The target is a DUF4406 domain-containing protein from Candidatus Thorarchaeota.

Target sequence: MKSMKIYVAGPYSGSTLEEIQENVRRAMEAGLKIWKKGHFPYIPHLTHWPDMLARELEIEMDWEDYMNWHAPWVDHCDALFLLAESKGALLEYNRVKKDGKLVFHTLEEIPSVERALTWAQDCISDDI

Starting nanobody, numbered sequentially along the chain: EVQLVESGGGLVQAGGSLRLSCVASGIDISGDQMAWYRQPPGNERDWVATIKGSILLYADSVKGRFTVSRDNAKNTLYLQMNSLEPEDTATYYCWDNTKRIWGQGTLVTVSS

Backbone model:
Amino acid sequence: MKSMKIYVAGPYSGSTLEEIQENVRRAMEAGLKIWKKGHFPYIPHLTHWPDMLARELEIEMDWEDYMNWHAPWVDHCDALFLLAESKGALLEYNRVKKDGKLVFHTLEEIPSVERALTWAQDCISDDI
Amino acid sequence: EVQLVESGGGLVQAGGSLRLSCVASGIDISGDQMAWYRQPPGNERDWVATIKGSILLYADSVKGRFTVSRDNAKNTLYLQMNSLEPEDTATYYCWDNTKRIWGQGTLVTVSS
């Protein structure tokens, strides 16, 4: 099996900053574990930091902006890992399912593979 | 009406083999992401194997011993279990991940 681009879908929003940051931490942890299994994680929760900056700069961003931001990356991924359910995560899950792509509900379901070579690795190797 | 029905469970001695079947009724499982789960006595339900198209995935604990397959013409999912160990004792469940439907389960008991 080849390395996959895997979208990490899960809750972000919370009633407190602490709750939001815990959701971000869980998504990053899942992404790191997916990386260690030889796959390429996309972690949409990393827009937490652009969102903090947007508030600082008084740039209006809302939930729909982030859903639209991530949508092309959902489509670019080969599979989706559903970390936990939320409105946004279920929309992404249903999209990936409709496209006939593989969906994972547990990290155990994700096979460990030898990581596929990338153009970046080719460039690094060619620097000799 | 809409259901997944597992069969083929039973008592088997360690080192033995069993073949589980999961027959779908009221739905067509062709092309679906299908899986087997198991629940050991007194424990949580654990993932065993997944099939989608030509992709076959296995839990480390069963890799090399279990084989998942499907027959779309019979609307049936299979689990071939070889080299059974007492730790494989569980109720085995069929799961249609695409439609989010569980089967009723079939008990497998592996005696030493």

All structures and binding effects described here are computed predictions, not laboratory measurements.

## Variant 1: S54D and R100S

The binder's S54, in CDR2, has no steady target contact. Its R100, in CDR3, forms a salt bridge with target E85 and a hydrogen bond with H105. What is the predicted effect of S54D with R100S on binding?

Positive, and this variant replaces the starting design as the incumbent, the best so far. D54 makes no steady contact and S100 only grazes target K97, but binder N97 gains a backbone hydrogen bond to that lysine. Removing the long arginine may let CDR3 settle better, though neither mutation is tested alone.

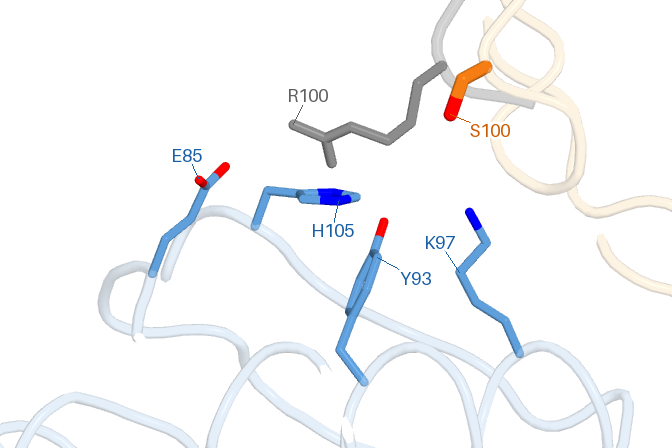
R100S near target E85, Y93, K97 and H105, with the old side chain gray, the new one orange and target residues blue. Dashes in these pictures mark polar contacts in a single prediction; the text goes by what most predictions agree on, which may be fewer bonds.

## Variant 2: I55V and L57F

In CDR2, I55 packs against target M1 and L102, and L57 against P111. Is the nanobody a worse predicted binder than the incumbent after I55V and L57F?

Yes, it is predicted to bind worse. V55 loses L102, while F57 spreads across target M1, L102, F104 and P111. Wider hydrophobic coverage apparently does not guarantee a better fit.

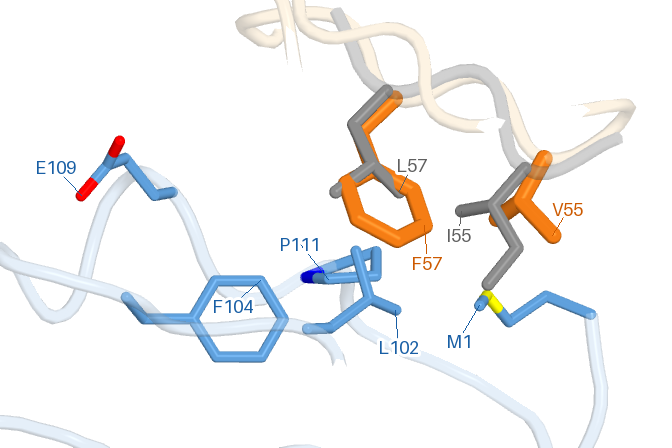
L57F and I55V near target M1, L102, F104, E109 and P111.

## Variant 3: L57T and T98K

Binder L57 rests on target P111, and T98, in CDR3, brushes target K97. Is the L57T, T98K variant a stronger predicted binder than the incumbent?

No, far weaker, with no reliable placement on the target. Threonine offers less hydrophobic surface than leucine, and the new lysine could repel target K97. Either might be responsible.

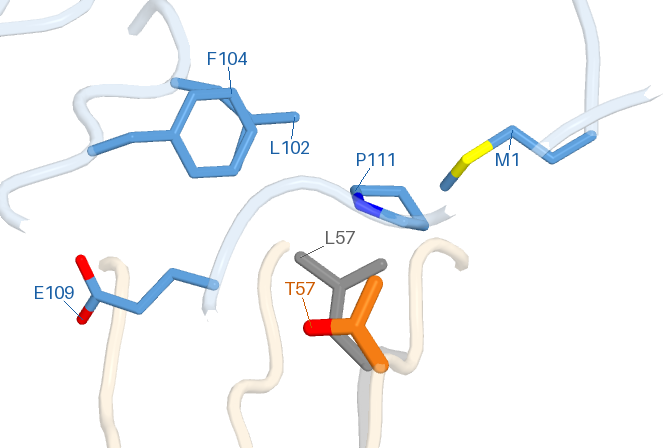
L57T near target M1, L102, F104, E109 and P111.

## Variant 4: N97E and S100T

In CDR3, N97 hydrogen-bonds to target H105 and makes a backbone hydrogen bond with target K97, which S100 grazes. Are N97E and S100T predicted to strengthen or weaken binding?

They are predicted to strengthen it, and both are carried forward. E97 hydrogen-bonds to target Y93 and H105 and packs against V103, while T100 stays peripheral. Glutamate's longer reach and charged end plausibly suit these two polar partners, although the mutations share the credit.

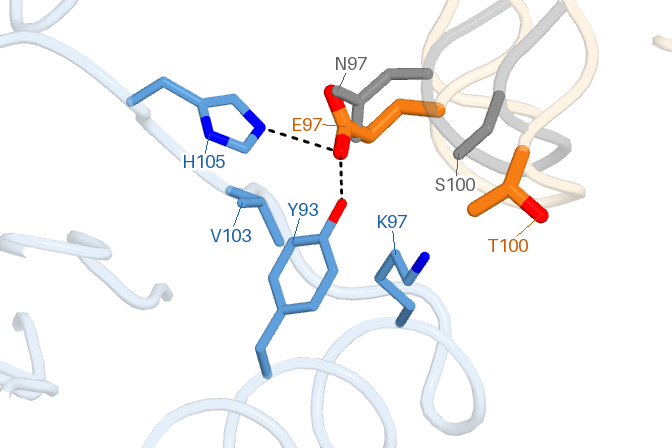
N97E and S100T near target Y93, K97, V103 and H105.

## Variant 5: L57R and T100V

Binder L57 sits against target P111, and T100 lightly touches target K97. Do L57R and T100V improve predicted recognition of the target?

No, predicted recognition worsens sharply, and no trustworthy complex emerges. Arginine brings a long, charged side chain to a hydrophobic contact, a likely mismatch, but the valine may also contribute.

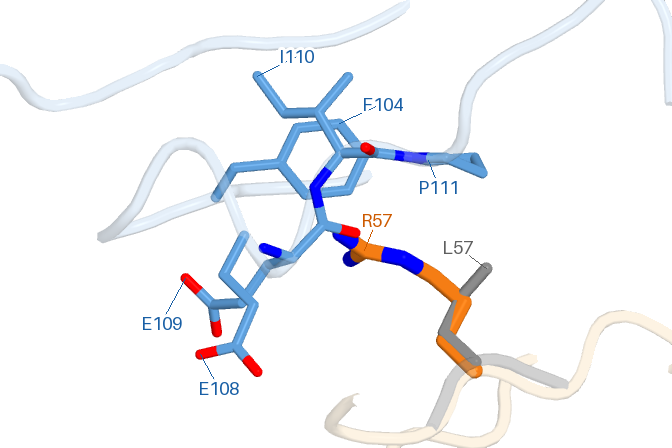
L57R, laid onto the earlier design's pose, near target F104, E108, E109, I110 and P111.

## Variant 6: Q33L

In CDR1, Q33 packs against target L102 and hydrogen-bonds to the backbone of V103. Does Q33L help or harm predicted binding?

It harms it greatly, leaving the binder's position uncertain. Leucine is similar in size but cannot hydrogen-bond through its side chain, so the bond to this target strand is probably an anchor.

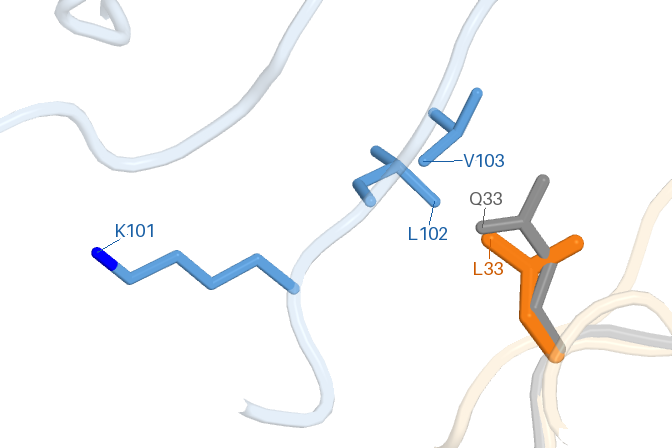
Q33L, laid onto the earlier design's pose, near target K101, L102 and V103.

## Variant 7: E97D and T100Y

Binder E97 bonds to target Y93 and H105 and packs against V103, while T100 skims target K97. How do E97D and T100Y affect predicted binding?

Negatively. D97 keeps both hydrogen bonds and adds a backbone bond to target K97, but packs against H105 instead of V103. Y100 only brushes target E85, Y93 and K97. The shorter acid may fit less comfortably, or the tyrosine may add unhelpful bulk.

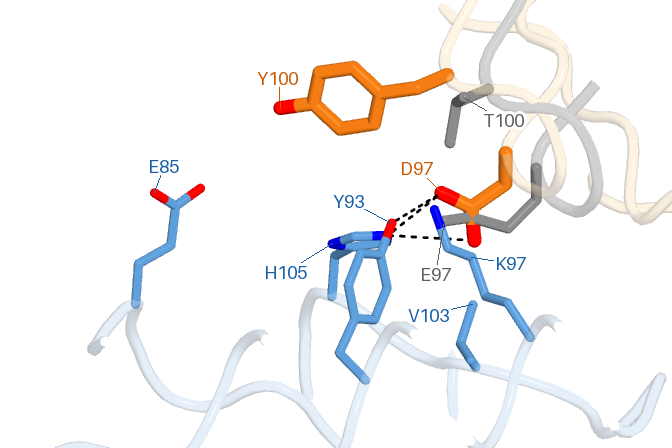
E97D and T100Y near target E85, Y93, K97, V103 and H105.

## Variant 8: T98S

The binder's T98 makes only slight contact with target K97. Does T98S leave a worse predicted binder than the incumbent?

Yes, much worse, with no dependable binding position. The contacts do not explain so large a cost for removing one methyl group; an effect on CDR3's shape is one possibility.

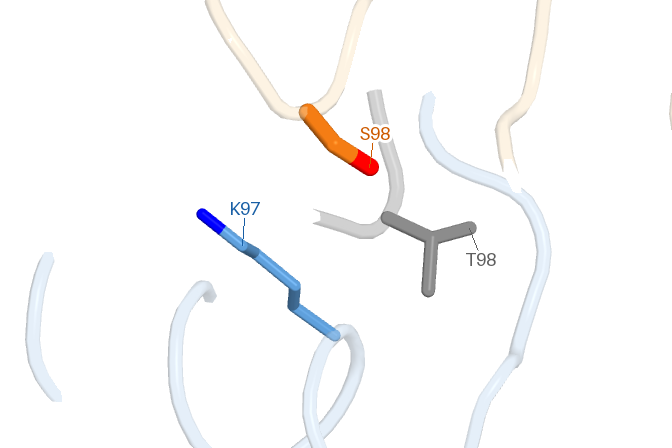
T98S beside target K97.

## Variant 9: I55T and E97N

Binder I55 lies against target M1, and E97 engages Y93, V103 and H105. Is the I55T, E97N variant expected to bind more strongly than the incumbent?

No, much more weakly. T55 only skims target M1 and L102. N97 bonds to H105 and the V103 backbone but loses Y93, while binder T98 gains a backbone bond to target K97. These new bonds seem not to offset the lost packing, charge and reach.

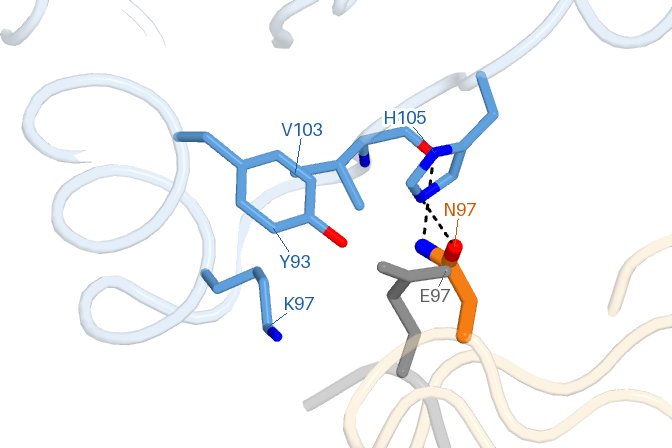
E97N near target Y93, K97, V103 and H105.

## Variant 10: L57M and A59S

In CDR2, L57 meets target P111 and A59 grazes E108. Are L57M and A59S predicted to strengthen or weaken binding?

They are predicted to weaken it. M57 reaches target L102 and F104 as well as P111, and S59 still only grazes E108. The contacts give no clear reason, though methionine's flexibility could be a cost.

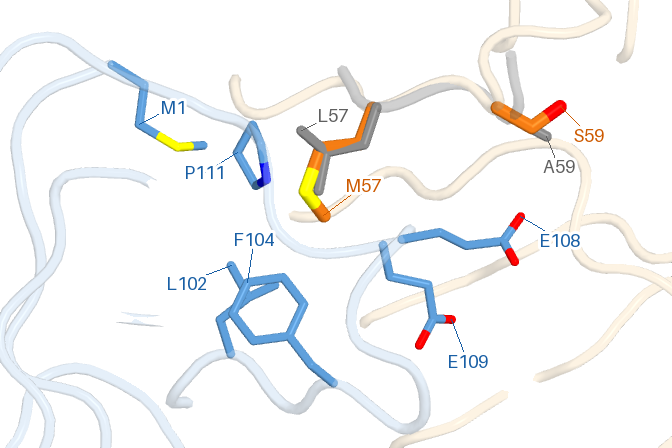
L57M and A59S near target M1, L102, F104, E108, E109 and P111.

## Variant 11: E97A and T100Q

Binder E97 hydrogen-bonds to target Y93 and H105, while T100 just reaches target K97. Do E97A and T100Q improve modelled recognition?

No, modelled recognition is far poorer, without a credible docking position. Alanine can make neither side-chain hydrogen bond, which is the likelier cause, though T100Q cannot be excluded.

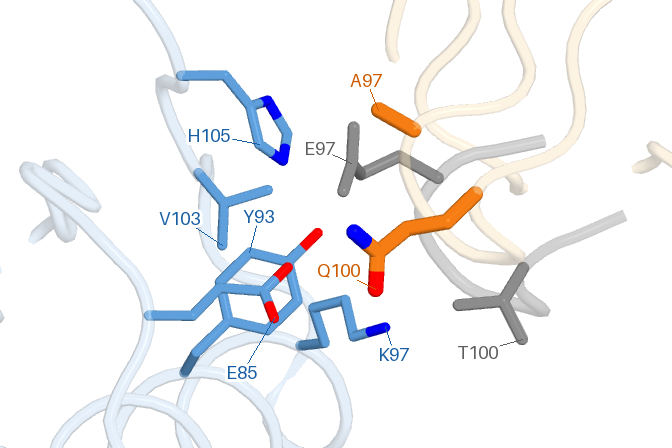
E97A and T100Q near target E85, Y93, K97, V103 and H105.

## Variant 12: T98D

Binder T98 sits at the edge of the interface, brushing target K97. Does T98D help or harm predicted binding?

It helps, and this variant becomes the incumbent. D98 also only brushes the lysine, with no salt bridge, but neighboring E97 now shows added packing against target Y93 and H105 and a backbone bond to target K97. A negative charge near the lysine may help seat the loop.

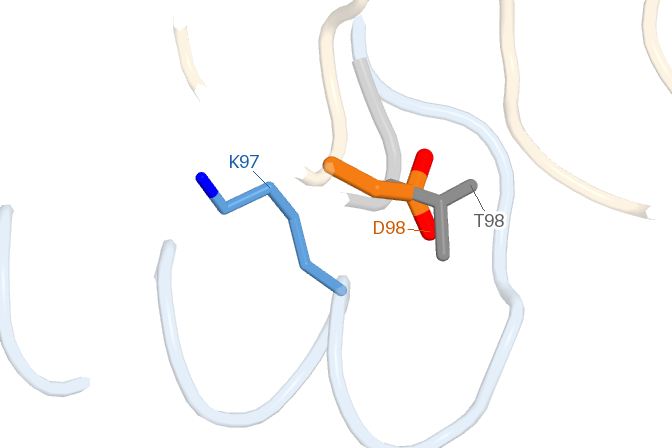
T98D beside target K97.

## Variant 13: L57F and E97Q

Binder L57 contacts target P111, while E97 bonds to Y93, H105 and K97 and packs against Y93, V103 and H105. What is the predicted effect of L57F with E97Q?

Strongly negative. F57 again covers target M1, L102, F104 and P111. Q97 keeps the Y93 and H105 bonds but packs only against V103, and the backbone bond to target K97 shifts to D98. Binder K52 loses its bond to target G100, and I55 loses M1. Phenylalanine may displace its CDR2 neighbors, and the missing charge may weaken CDR3's hold.

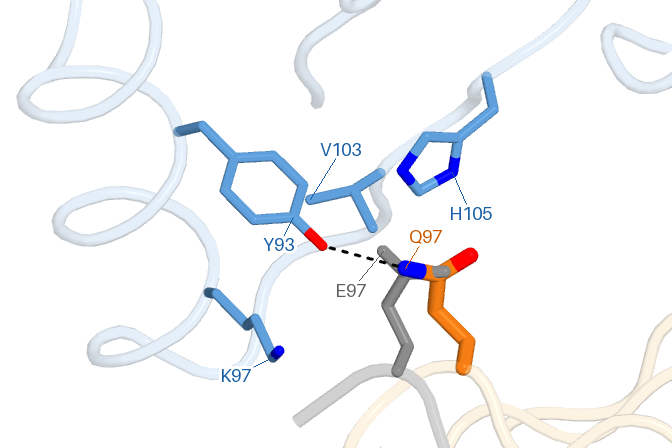
E97Q near target Y93, K97, V103 and H105.

## Variant 14: K52W and T100V

In CDR2, K52 hydrogen-bonds to the target's G100 backbone and lies along G100, K101 and L102. Binder T100 grazes target Y93 and K97. Is the nanobody a worse predicted binder after K52W and T100V?

Yes, it is predicted to bind worse. W52 keeps the hydrogen bond but no longer packs against target G100, and V100 grazes only Y93. A rigid ring may follow this target loop less well than lysine does, though the valine's part is unresolved.

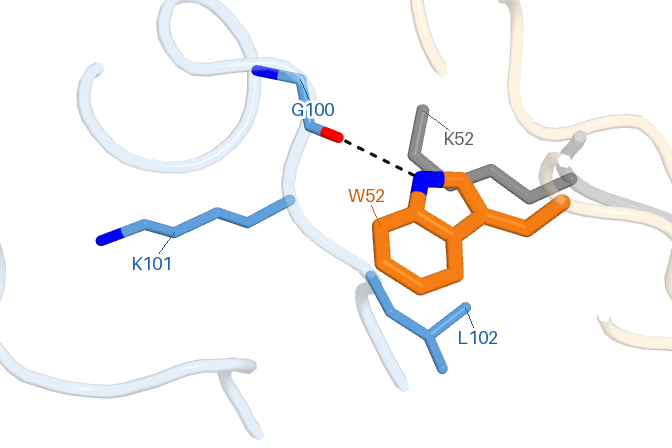
K52W near target G100, K101 and L102.

## Variant 15: I55W and A59G

Binder I55 packs against target M1, and A59 lightly touches E108. Is the I55W, A59G variant a stronger predicted binder than the incumbent?

No, weaker. W55 covers target M1, M4 and L102, and G59 remains marginal, but binder K52 loses its packing against target K101. Tryptophan may crowd its neighbor, or glycine may loosen the backbone.

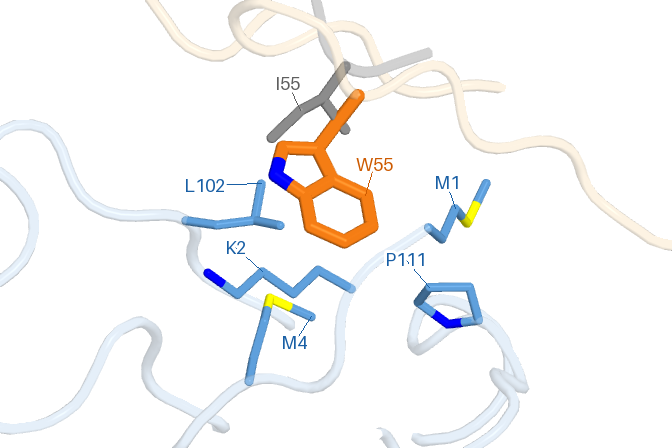
I55W near target M1, K2, M4, L102 and P111.

## Variant 16: Q33L and T100F

Binder Q33 holds target L102 and the V103 backbone, while T100 brushes Y93 and K97. Are Q33L and T100F predicted to strengthen or weaken binding?

They are predicted to weaken it severely, and the complex cannot be modelled with confidence. Q33L alone did the same in an earlier incumbent, so little can be concluded about the phenylalanine.

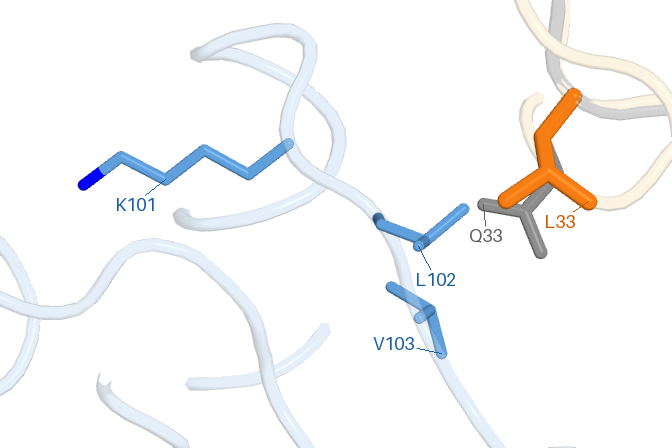
Q33L, laid onto the earlier design's pose, near target K101, L102 and V103.

## Variant 17: L57S

Binder L57 packs against the ring of target P111. Does L57S improve predicted recognition?

No, predicted recognition falls steeply. S57 makes only glancing contact with target E109 and P111. This single mutation suggests that the position needs a substantial hydrophobic side chain.

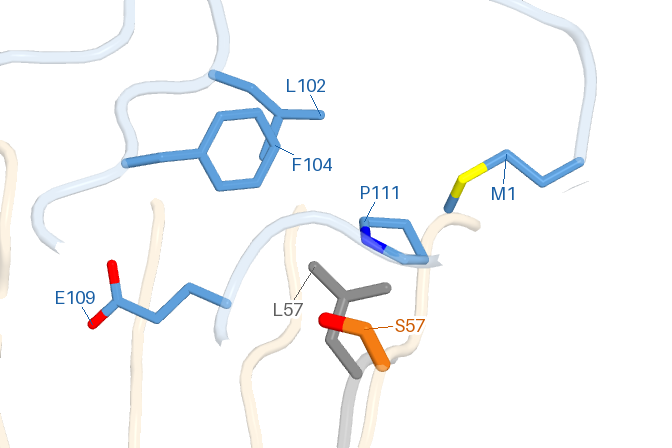
L57S near target M1, L102, F104, E109 and P111.

## Variant 18: L57I and E97D

Binder L57 rests on target P111, and E97 nestles among Y93, K97, V103 and H105. Do L57I and E97D help or harm predicted binding?

They harm it greatly. I57 contacts target M1, F104 and P111, and binder Q33 gains packing against V103. D97 retains the hydrogen bonds but loses packing against Y93 and H105. Even these conservative changes may spoil the fit, through altered branching or shorter reach.

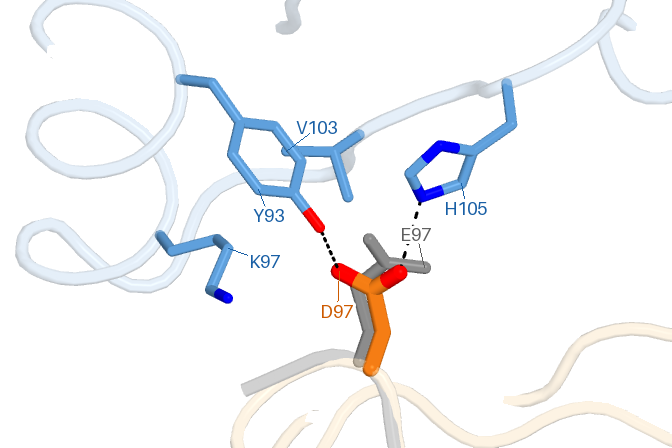
E97D near target Y93, K97, V103 and H105.

## Variant 19: Q33A and I55F

Binder Q33 packs against target L102 and bonds to the V103 backbone, while I55 contacts M1. How do Q33A and I55F affect predicted binding?

Very negatively, with no convincing bound arrangement. Like leucine, alanine removes the side-chain hydrogen bond at position 33, which may be enough, although the larger F55 could contribute.

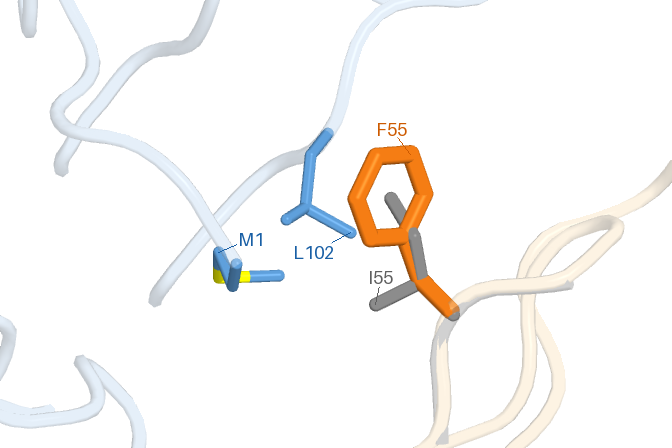
I55F, laid onto the earlier design's pose, near target M1 and L102.

## What this target wants from a binder

The best design is variant 12, carrying S54D, N97E, T98D and R100T. Its modelled interface is confident, and it is predicted to bind far better than the starting nanobody.

Final sequence: EVQLVESGGGLVQAGGSLRLSCVASGIDISGDQMAWYRQPPGNERDWVATIKGDILLYADSVKGRFTVSRDNAKNTLYLQMNSLEPEDTATYYCWDEDKTIWGQGTLVTVSS

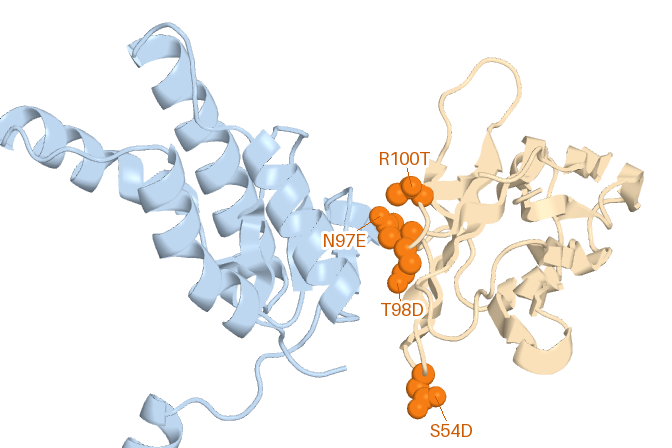
The final complex, with the target pale blue, the binder pale orange and side chains that differ from the start as orange spheres.

The predictions favor polar anchors around the target's L102–F104 strand: glutamine at binder position 33 for the V103 backbone, glutamate at 97 for Y93 and H105, and lysine at 52 for the G100 loop. Beside them, they favor medium-sized hydrophobic residues, I55 against target M1 and L57 against P111. In the framework, which was never varied, Y37 hydrogen-bonds to target E109 and W47 packs against E108 and E109.

At the edge, the predictions favor aspartate at binder position 98, near target K97, and are compatible with a small polar residue at 100. They argue against removing the Q33 hydrogen bond, placing serine at 57 or 98, shortening or neutralizing E97, and adding aromatic bulk to CDR2 merely to gain contacts. The last two cautions, like the preferences at 52, 55 and 100, rest on paired mutations and are less certain.